Biochemist: An arginine on one of the target's helices, surrounded by other charged residues, meets both chains of this antibody Fv. The target is a DUF1844 domain-containing protein from Myxococcia.

Target sequence: MKTEDKTNSNDSFPADEIPGINFSAFIFSLSHTANMQLEEAQNGGESGKAQLILAKQTIEILEMLKEKTQGNLERDEEKMLASLLFDLRMRFVEAKKKCI

Starting design: VH: QVQLQQSGTELKKPGASVKISCKATGYIFTVDPIEWIKQRPGHGLEWIGEIDPLDNLKNYNENFKGKATFTANTSSNTVYMQLSSLTSEDSAVYYCARLDFETDNTYWGQGTLVTVSA VL: DIVMTQSQKFMSTSVGDRVSVTCKASQNVSDDLAWYQEKPGQSPKTLIYSATTRNSGVPDRFTGSASGTDFTLTITNVQSEDLAEYFCQQIRRKPYTFGGGTKLEIK

The two are predicted to dock like this:
Amino acid sequence: MKTEDKTNSNDSFPADEIPGINFSAFIFSLSHTANMQLEEAQNGGESGKAQLILAKQTIEILEMLKEKTQGNLERDEEKMLASLLFDLRMRFVEAKKKCI
Amino acid sequence: QVQLQQSGTELKKPGASVKISCKATGYIFTVDPIEWIKQRPGHGLEWIGEIDPLDNLKNYNENFKGKATFTANTSSNTVYMQLSSLTSEDSAVYYCARLDFETDNTYWGQGTLVTVSA
Amino acid sequence: DIVMTQSQKFMSTSVGDRVSVTCKASQNVSDDLAWYQEKPGQSPKTLIYSATTRNSGVPDRFTGSASGTDFTLTITNVQSEDLAEYFCQQIRRKPYTFGGGTKLEIK
Repeated sequence: MKTEDKTNSNDSFPADEIPGINFSAFIFSLSHTANMQLEEAQNGGESGKAQLILAKQTIEILEMLKEKTQGNLERDEEKMLASLLFDLRMRFVEAKKKCI
Repeated sequence: QVQLQQSGTELKKPGASVKISCKATGYIFTVDPIEWIKQRPGHGLEWIGEIDPLDNLKNYNENFKGKATFTANTSSNTVYMQLSSLTSEDSAVYYCARLDFETDNTYWGQGTLVTVSA
Repeated sequence: DIVMTQSQKFMSTSVGDRVSVTCKASQNVSDDLAWYQEKPGQSPKTLIYSATTRNSGVPDRFTGSASGTDFTLTITNVQSEDLAEYFCQQIRRKPYTFGGGTKLEIK
């Protein structure tokens, strides 16, 4: 990928052209994973119970991140993490009801 | 209407401790952290720290570690700040405040005067 | 820690005047800045949040503005009830630090 006006890069694929991850993108990807697991949990049975367990583990990872990062997040990051956790906890309760 | 109701004025001797309460009404108590702020004449406003009532996580300004301790009681929608080993430098008005995650608006309590004298 | 500087400790003005209270952040705080009004004998109340958003019930003669790390609270048509101390606070990164305050006197 090369443009006439804005590229000083060589013909190879430089590492700095790969989009970097930031904290917000990371926690969003975890929340998306948990939401997919919660959707699959609605199918019930042993497969649904397994997905529910995986979703709970993903939510626990986000909770651990909140604890480990406390005091170190910028305002936007803190608000996003709080919002994602709130939504996931509510969806977990709903998914658990349907799995029984 | 959002309201933060703090406990009343405290008169204490040096070396004692004090526990200030802050009862929240008019919103879902666990959706936002509660901030604590110190106001001493001539020293402006100082952020003491915060408590998130949802998961009981706390963040303290370094200047107040060992001085302030936060707790919460979700069944009564109340947060508490305890100040230990009181000195005259702890004489101040203390505020609790709700910092709304959604809007970044801040809702202030009425303040609690703590006076430390022999 | 992010230092918030209000360089004017005192300002004196007259009813009907325009006054600007300034606040400078030591680093970028985006729009994560609030302005508070503390009238004598009362607790602080929020005038402006998110640098420019006026709180409910605040007269439109109070305006918040920002340029980089420089923040301004402008009061037009100053009224006698505007006698207060004005504080800025950043909520970008903890600790959420305050400016030193500006006392506005009405002649």

How does the Fv meet that arginine?

Structural biologist: Every structure here, and every gain, loss or tie, is computed rather than measured. Numbering is sequential along each chain; binder residues carry VH or VL, and the rest are the target's. The arginine, R75, lies against VH L99, VH F101, VL D32 and VL I91, while VH D104 forms salt bridges with it and K79. CDR-H2 faces K66, E67 and Q70, and CDR-L3 pairs with the acidic E74, D76 and E78.

Biochemist: Does the VH L57D/F101V mutant lose or gain affinity relative to the start?

Structural biologist: It is predicted to lose affinity. VH L57 rests against K66 and E67, and VH F101 covers R75, E78, K79 and A82. Both changes remove nonpolar surface, a plausible cost, but the mutant cannot be placed reliably, so its contacts are unknown.

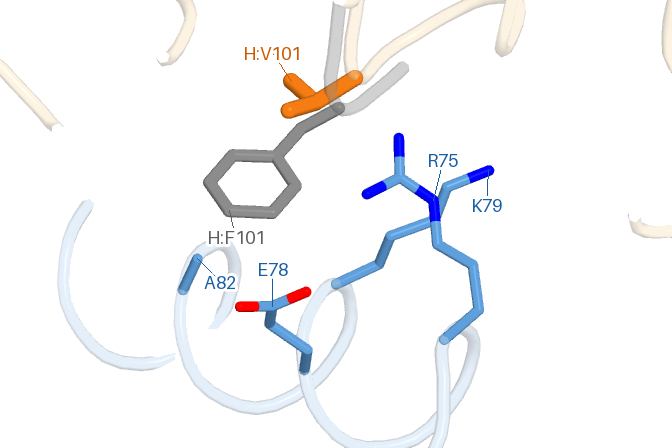
VH F101V beside R75, E78, K79 and A82, with the old side chain gray, the new one orange and target residues blue. Each close-up shows one of several predicted models, with close polar atoms joined by dashes; the text goes by what most predictions agree on, which may be fewer bonds.

Biochemist: Can I order VH D52Q/D104E without worrying about losing binding?

Structural biologist: No, binding is expected to drop. Glutamine removes the charge that VH D52 pairs with K66, while glutamate lengthens the acid reaching R75 and K79. The new pose is uncertain, and either change could be responsible.

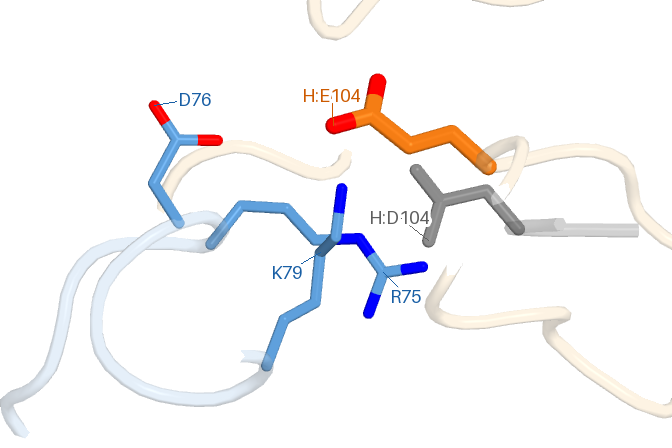
VH D104E with target R75, D76 and K79.

Biochemist: Does VH F101Q/VL R93K make it bind better?

Structural biologist: No, modelled binding is worse. A polar amide replaces the ring lying along the target helix, and lysine keeps the charge of VL R93 but alters the shape that meets E74. No dependable pose emerges to show which matters.

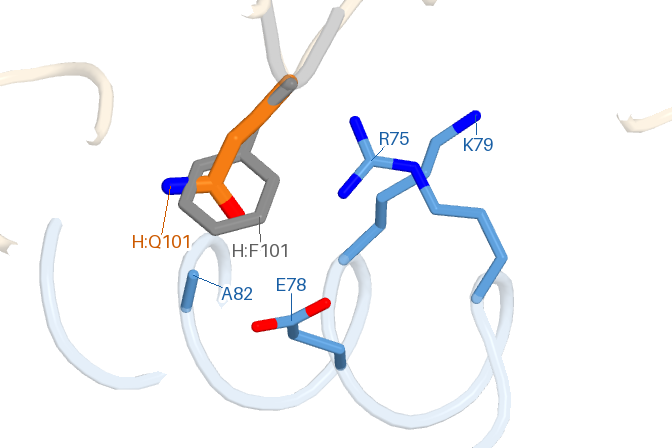
VH F101Q with target R75, E78, K79 and A82.

Biochemist: Where does VH F101Y/D104W stand against the best design so far?

Structural biologist: Far behind the starting design in predicted binding. Tyrosine only adds a hydroxyl to the ring, whereas tryptophan is bulky and cannot form the aspartate's salt bridges with R75 and K79. I suspect the tryptophan, though the mutant's placement is unresolved.

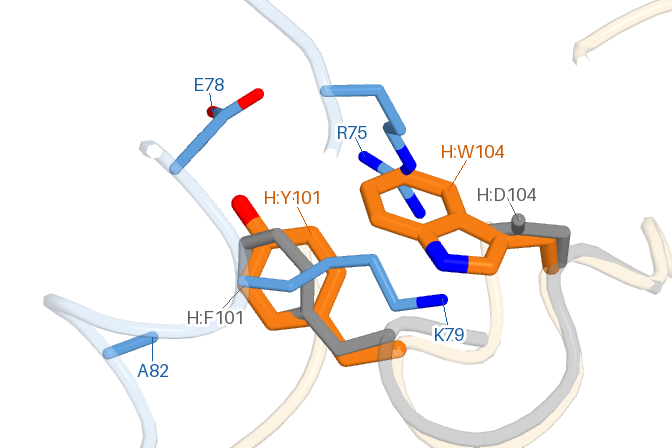
VH F101Y/D104W laid onto the earlier design's pose, with target R75, E78, K79 and A82.

Biochemist: Would VH L57V/F101Y bind any differently?

Structural biologist: No, the prediction is essentially unchanged, so the starting design stays. VH V57 touches Q70 instead of K66 and E67. VH Y101 covers the same residues as phenylalanine and hydrogen-bonds to E78, though the backbone hydrogen bond to K79 is gone. Tyrosine looks tolerable, which points again to tryptophan in the previous mutant.

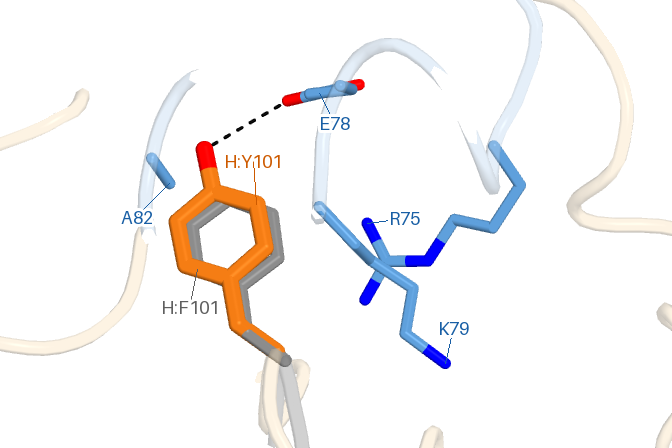
VH F101Y with target R75, E78, K79 and A82.

Biochemist: With VL I91P/R93Y, does the binder become less sticky?

Structural biologist: Yes, it is predicted to be far less sticky. VL I91 lies against R75 and VL R93 against E74. Between them, VL R92 pairs with E74 and D76 and hydrogen-bonds to R75, backbone to backbone. Proline could distort that stretch, and tyrosine removes a positive charge near acids, but without a trustworthy pose both are guesses.

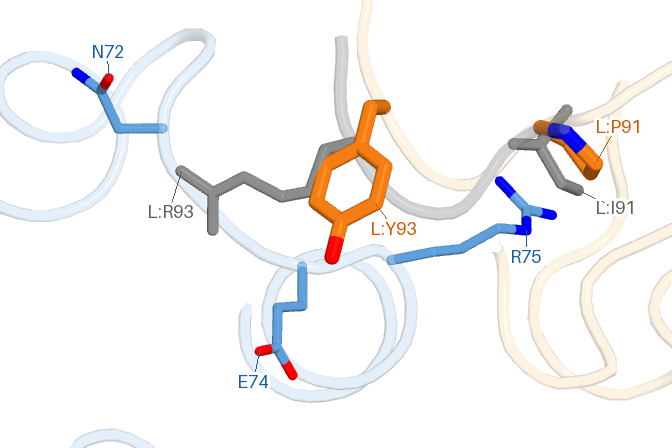
VL I91P/R93Y with target N72, E74 and R75.

Biochemist: Does VH D55E/L99Q gain or lose affinity?

Structural biologist: Computed affinity falls. VH D55 forms a salt bridge with K66, and VH L99 sits against R75. The longer acid may fit poorly, or glutamine may support the arginine less well than leucine; the new contacts are too uncertain to say.

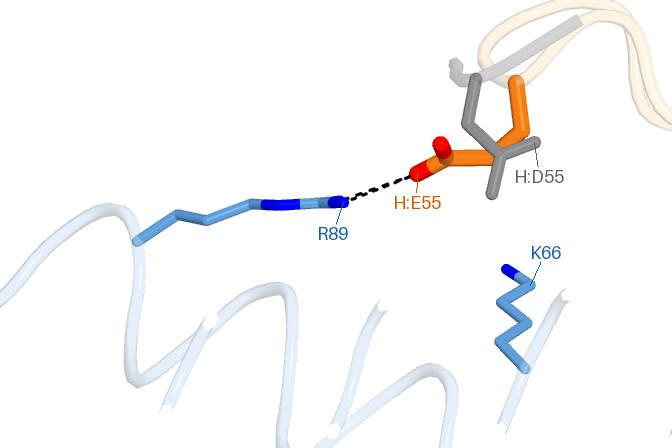
VH D55E with target K66 and R89.

Biochemist: Is VH D104L safe to order without losing binding?

Structural biologist: No, a large drop is predicted, and the complex has no reliable arrangement. Leucine branches like aspartate but has no charge to offer R75 and K79. Because this change comes alone, it is good evidence that those salt bridges matter.

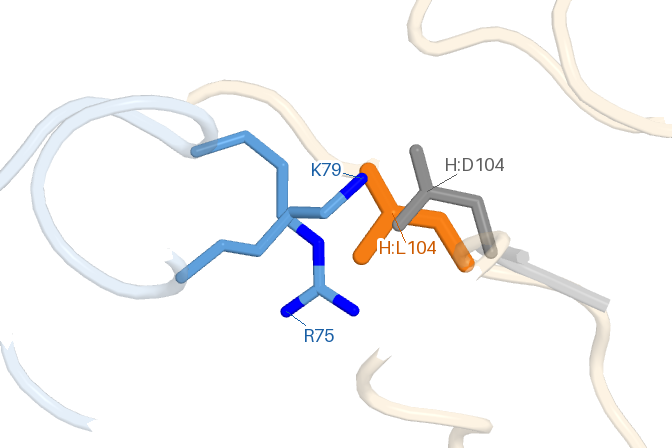
VH D104L laid onto the earlier design's pose, with target R75 and K79.

Biochemist: Does VH F101L improve binding?

Structural biologist: Yes, predicted binding goes up, and this becomes the best design so far. Leucine still rests on E78 and K79, giving up the ring's contacts with R75 and A82 and the backbone hydrogen bond to K79. Elsewhere, VH L57 now reaches Q70. The local contacts don't explain the gain; perhaps a smaller hydrophobic side chain lets the Fv settle better.

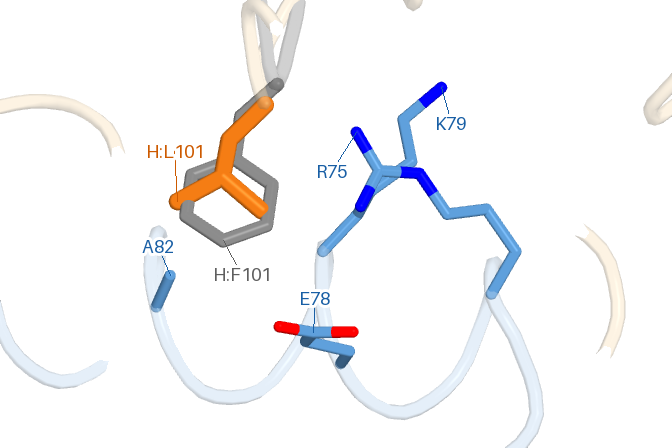
VH F101L with target R75, E78, K79 and A82.

Biochemist: Where does adding VH E102K/VL D31N put it?

Structural biologist: Ahead in modelled binding, so both changes are carried forward. VH 102 only grazes K79 as either residue, and VL 31 has no consistent contact before or after. VL D32 also comes near the like-charged D76, so direct contacts don't account for the result. Removing acids might suit the target's acidic patch at longer range.

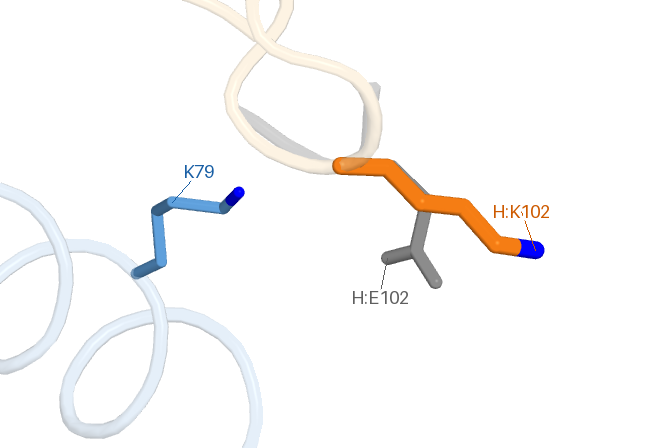
VH E102K with target K79.

Biochemist: Would VH L54H/D104E leave that design binding any differently?

Structural biologist: Yes, it is expected to bind far more weakly, and its pose is unclear. VH L54 only brushes R89, whereas VH D104 pairs with R75 and K79. Glutamate at VH 104 now appears in two losing mutants, suggesting that length matters as well as charge, though neither isolates it.

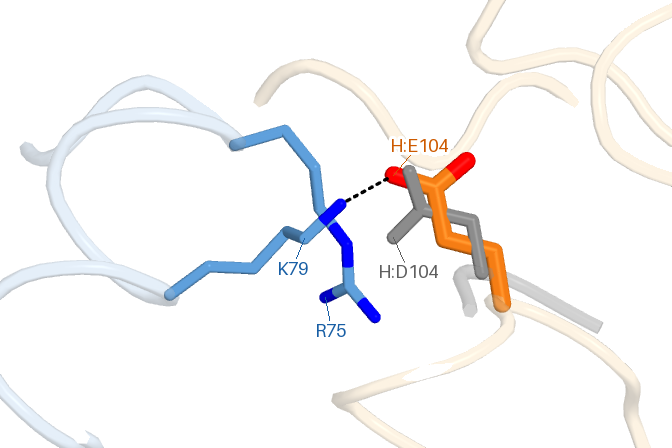
VH D104E with target R75 and K79.

Biochemist: Does VH D100S/VL S30K make the binder less sticky?

Structural biologist: No, it is predicted to be stickier, and becomes the best design so far. VH 100 keeps its backbone hydrogen bond to R75, VL 30 still makes no lasting contact, and VL Y96 gains a hydrogen bond to R75. That bond may help, as may another shift toward positive charge, but neither change can take the credit alone.

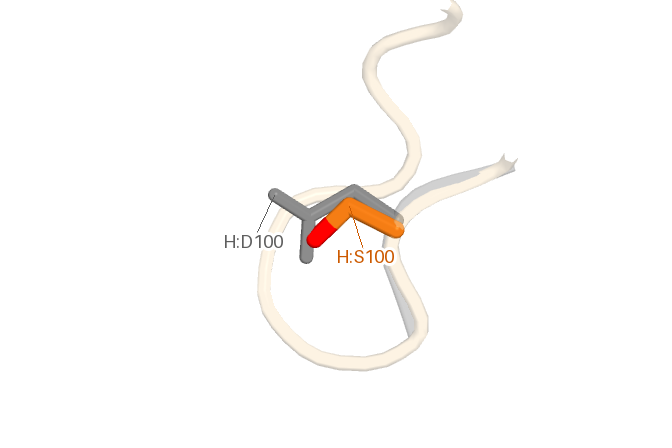
VH D100S, with no target residue close enough to be drawn.

Biochemist: Does adding VH K58Q/VL I91W lose or gain affinity?

Structural biologist: It loses predicted affinity. VH 58 retains its backbone hydrogen bond to Q70, and tryptophan lies against R75 as isoleucine does, but the bond from VL Y96 to R75 disappears. The larger side chain may disturb the fit around the arginine, though losing the lysine's charge could also count.

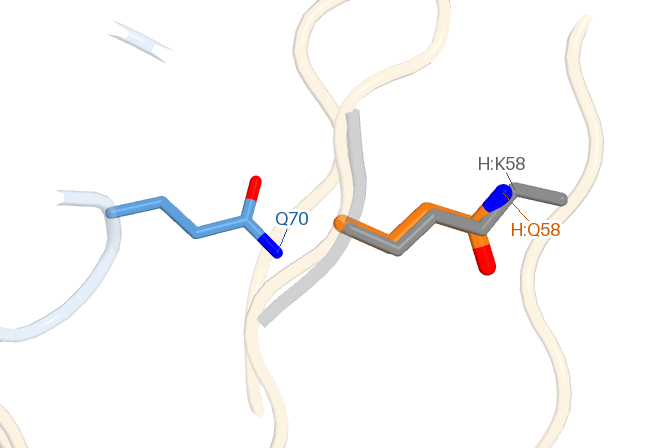
VH K58Q with target Q70.

Biochemist: Can I order VH D55Y/L57S and expect binding to hold?

Structural biologist: No, computed binding drops sharply. VH Y55 touches K66 and R89 and hydrogen-bonds to R89, but the salt bridge with K66 is lost. VH S57 hardly reaches Q70, where leucine covers K66, E67 and Q70. VL R93 also loses a hydrogen bond to the N72 backbone. The new contacts apparently cannot repay those losses.

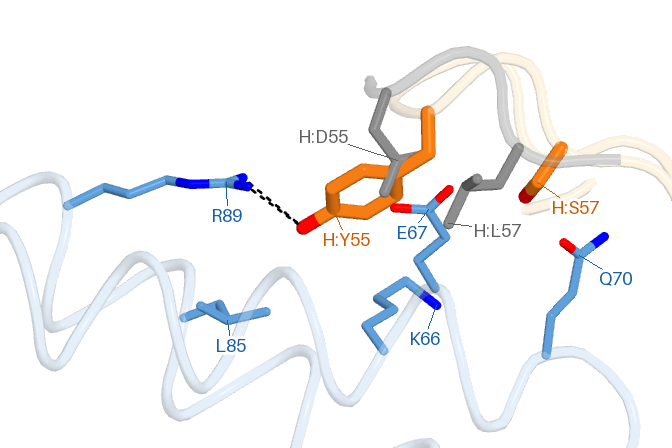
VH D55Y/L57S with target K66, E67, Q70, L85 and R89.

Biochemist: Does VH L101Q bind the target better?

Structural biologist: No, it is predicted to bind worse. Leucine's packing against E78 and K79 gives way to glancing contact with R75, E78, K79 and A82. The hydrogen bonds from VL R93 to N72 and VL Y96 to R75 go too. Glutamine is close to leucine in size, so nonpolar character seems to matter here.

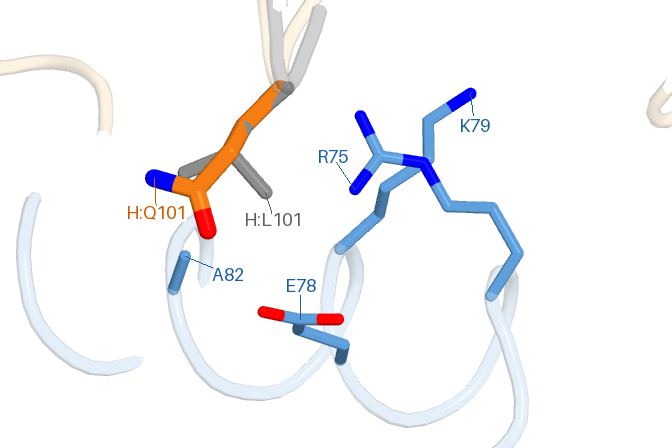
VH L101Q with target R75, E78, K79 and A82.

Biochemist: Where does VH L101N/VL D32W stand relative to the best design so far?

Structural biologist: Behind it, by prediction. VH N101 trades packing on E78 and K79 for a hydrogen bond to R75 and a backbone one to K79. VL W32 keeps the R75 contact, spreads onto D76 and K79 and hydrogen-bonds to D76, while VL K30 gains salt bridges with E74 and D76. However, VL I91 leaves R75, VL R92 loses its pairing with D76, and VL R93 releases N72. The additions seem to come at the expense of CDR-L3.

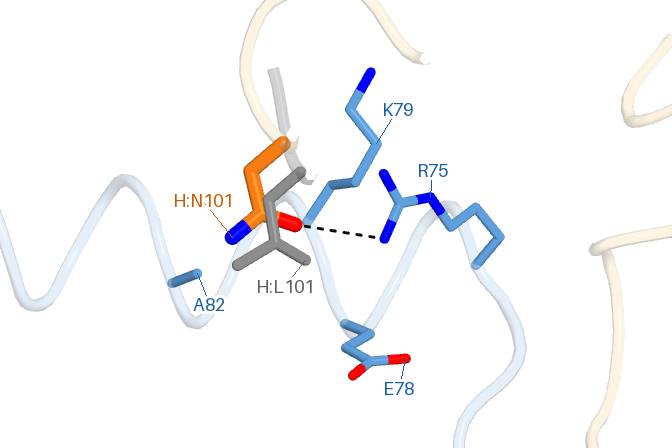
VH L101N with target R75, E78, K79 and A82.

Biochemist: Would VH D55S/L101F bind any differently?

Structural biologist: Yes, more weakly in the model. VH S55 merely skims K66, with no salt bridge. Phenylalanine again spans R75, E78, K79 and A82, and VL Y96 loses its bond to R75. This fits the earlier preference for leucine, though the missing acid may contribute too.

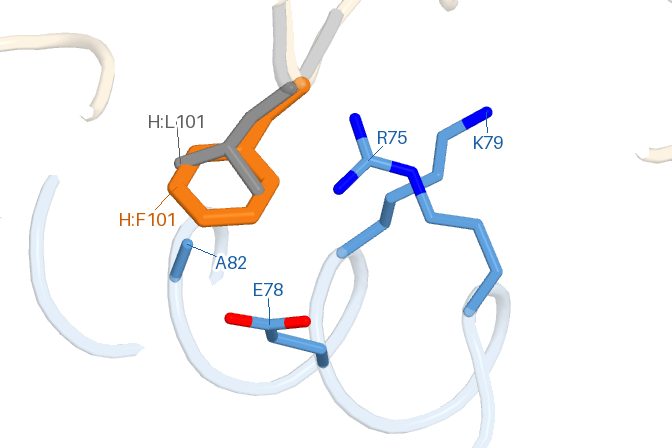
VH L101F with target R75, E78, K79 and A82.

Biochemist: Which design is best overall?

Structural biologist: The one carrying VH D100S/F101L/E102K and VL S30K/D31N. Its predicted binding is far better than the start's, and its interface is modelled with confidence.

Final design: VH: QVQLQQSGTELKKPGASVKISCKATGYIFTVDPIEWIKQRPGHGLEWIGEIDPLDNLKNYNENFKGKATFTANTSSNTVYMQLSSLTSEDSAVYYCARLSLKTDNTYWGQGTLVTVSA VL: DIVMTQSQKFMSTSVGDRVSVTCKASQNVKNDLAWYQEKPGQSPKTLIYSATTRNSGVPDRFTGSASGTDFTLTITNVQSEDLAEYFCQQIRRKPYTFGGGTKLEIK

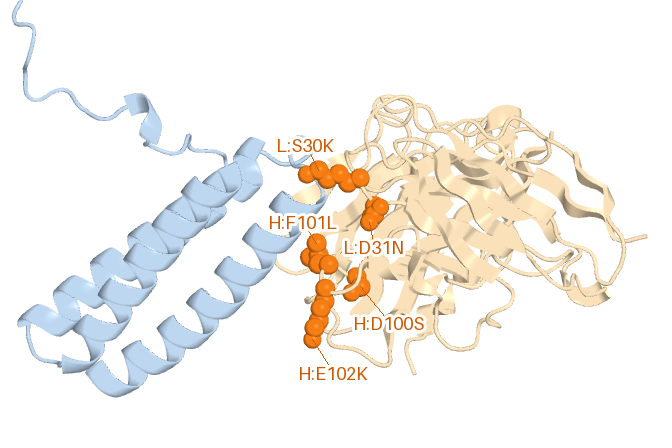
The whole final complex, with the target pale blue, the binder pale orange and side chains that differ from the start as orange spheres.

Biochemist: So what does this target want from a binder?

Structural biologist: The predictions favor a close fit around R75, with matched charges on either side. VH 104 should stay aspartate, pairing with R75 and K79. VH L99 and VL I91 give R75 aliphatic support, and VL Y96 hydrogen-bonds to it and E78. At VH 101, medium-sized, nonpolar leucine does better than phenylalanine or glutamine.

The favored design also keeps the acids VH D52 and VH D55 at K66, hydrophobic VH L57 across K66, E67 and Q70, and basic VL R92 and VL K94 against E74, D76 and E78, although no mutant tests these individually. Less negative charge around the rim appears helpful, on the evidence of paired changes.

The predictions argue against replacing VH D104, making VH 101 polar and, less certainly, putting proline or tryptophan at VL 91. They also discourage adding contacts at the price of existing salt bridges and packing.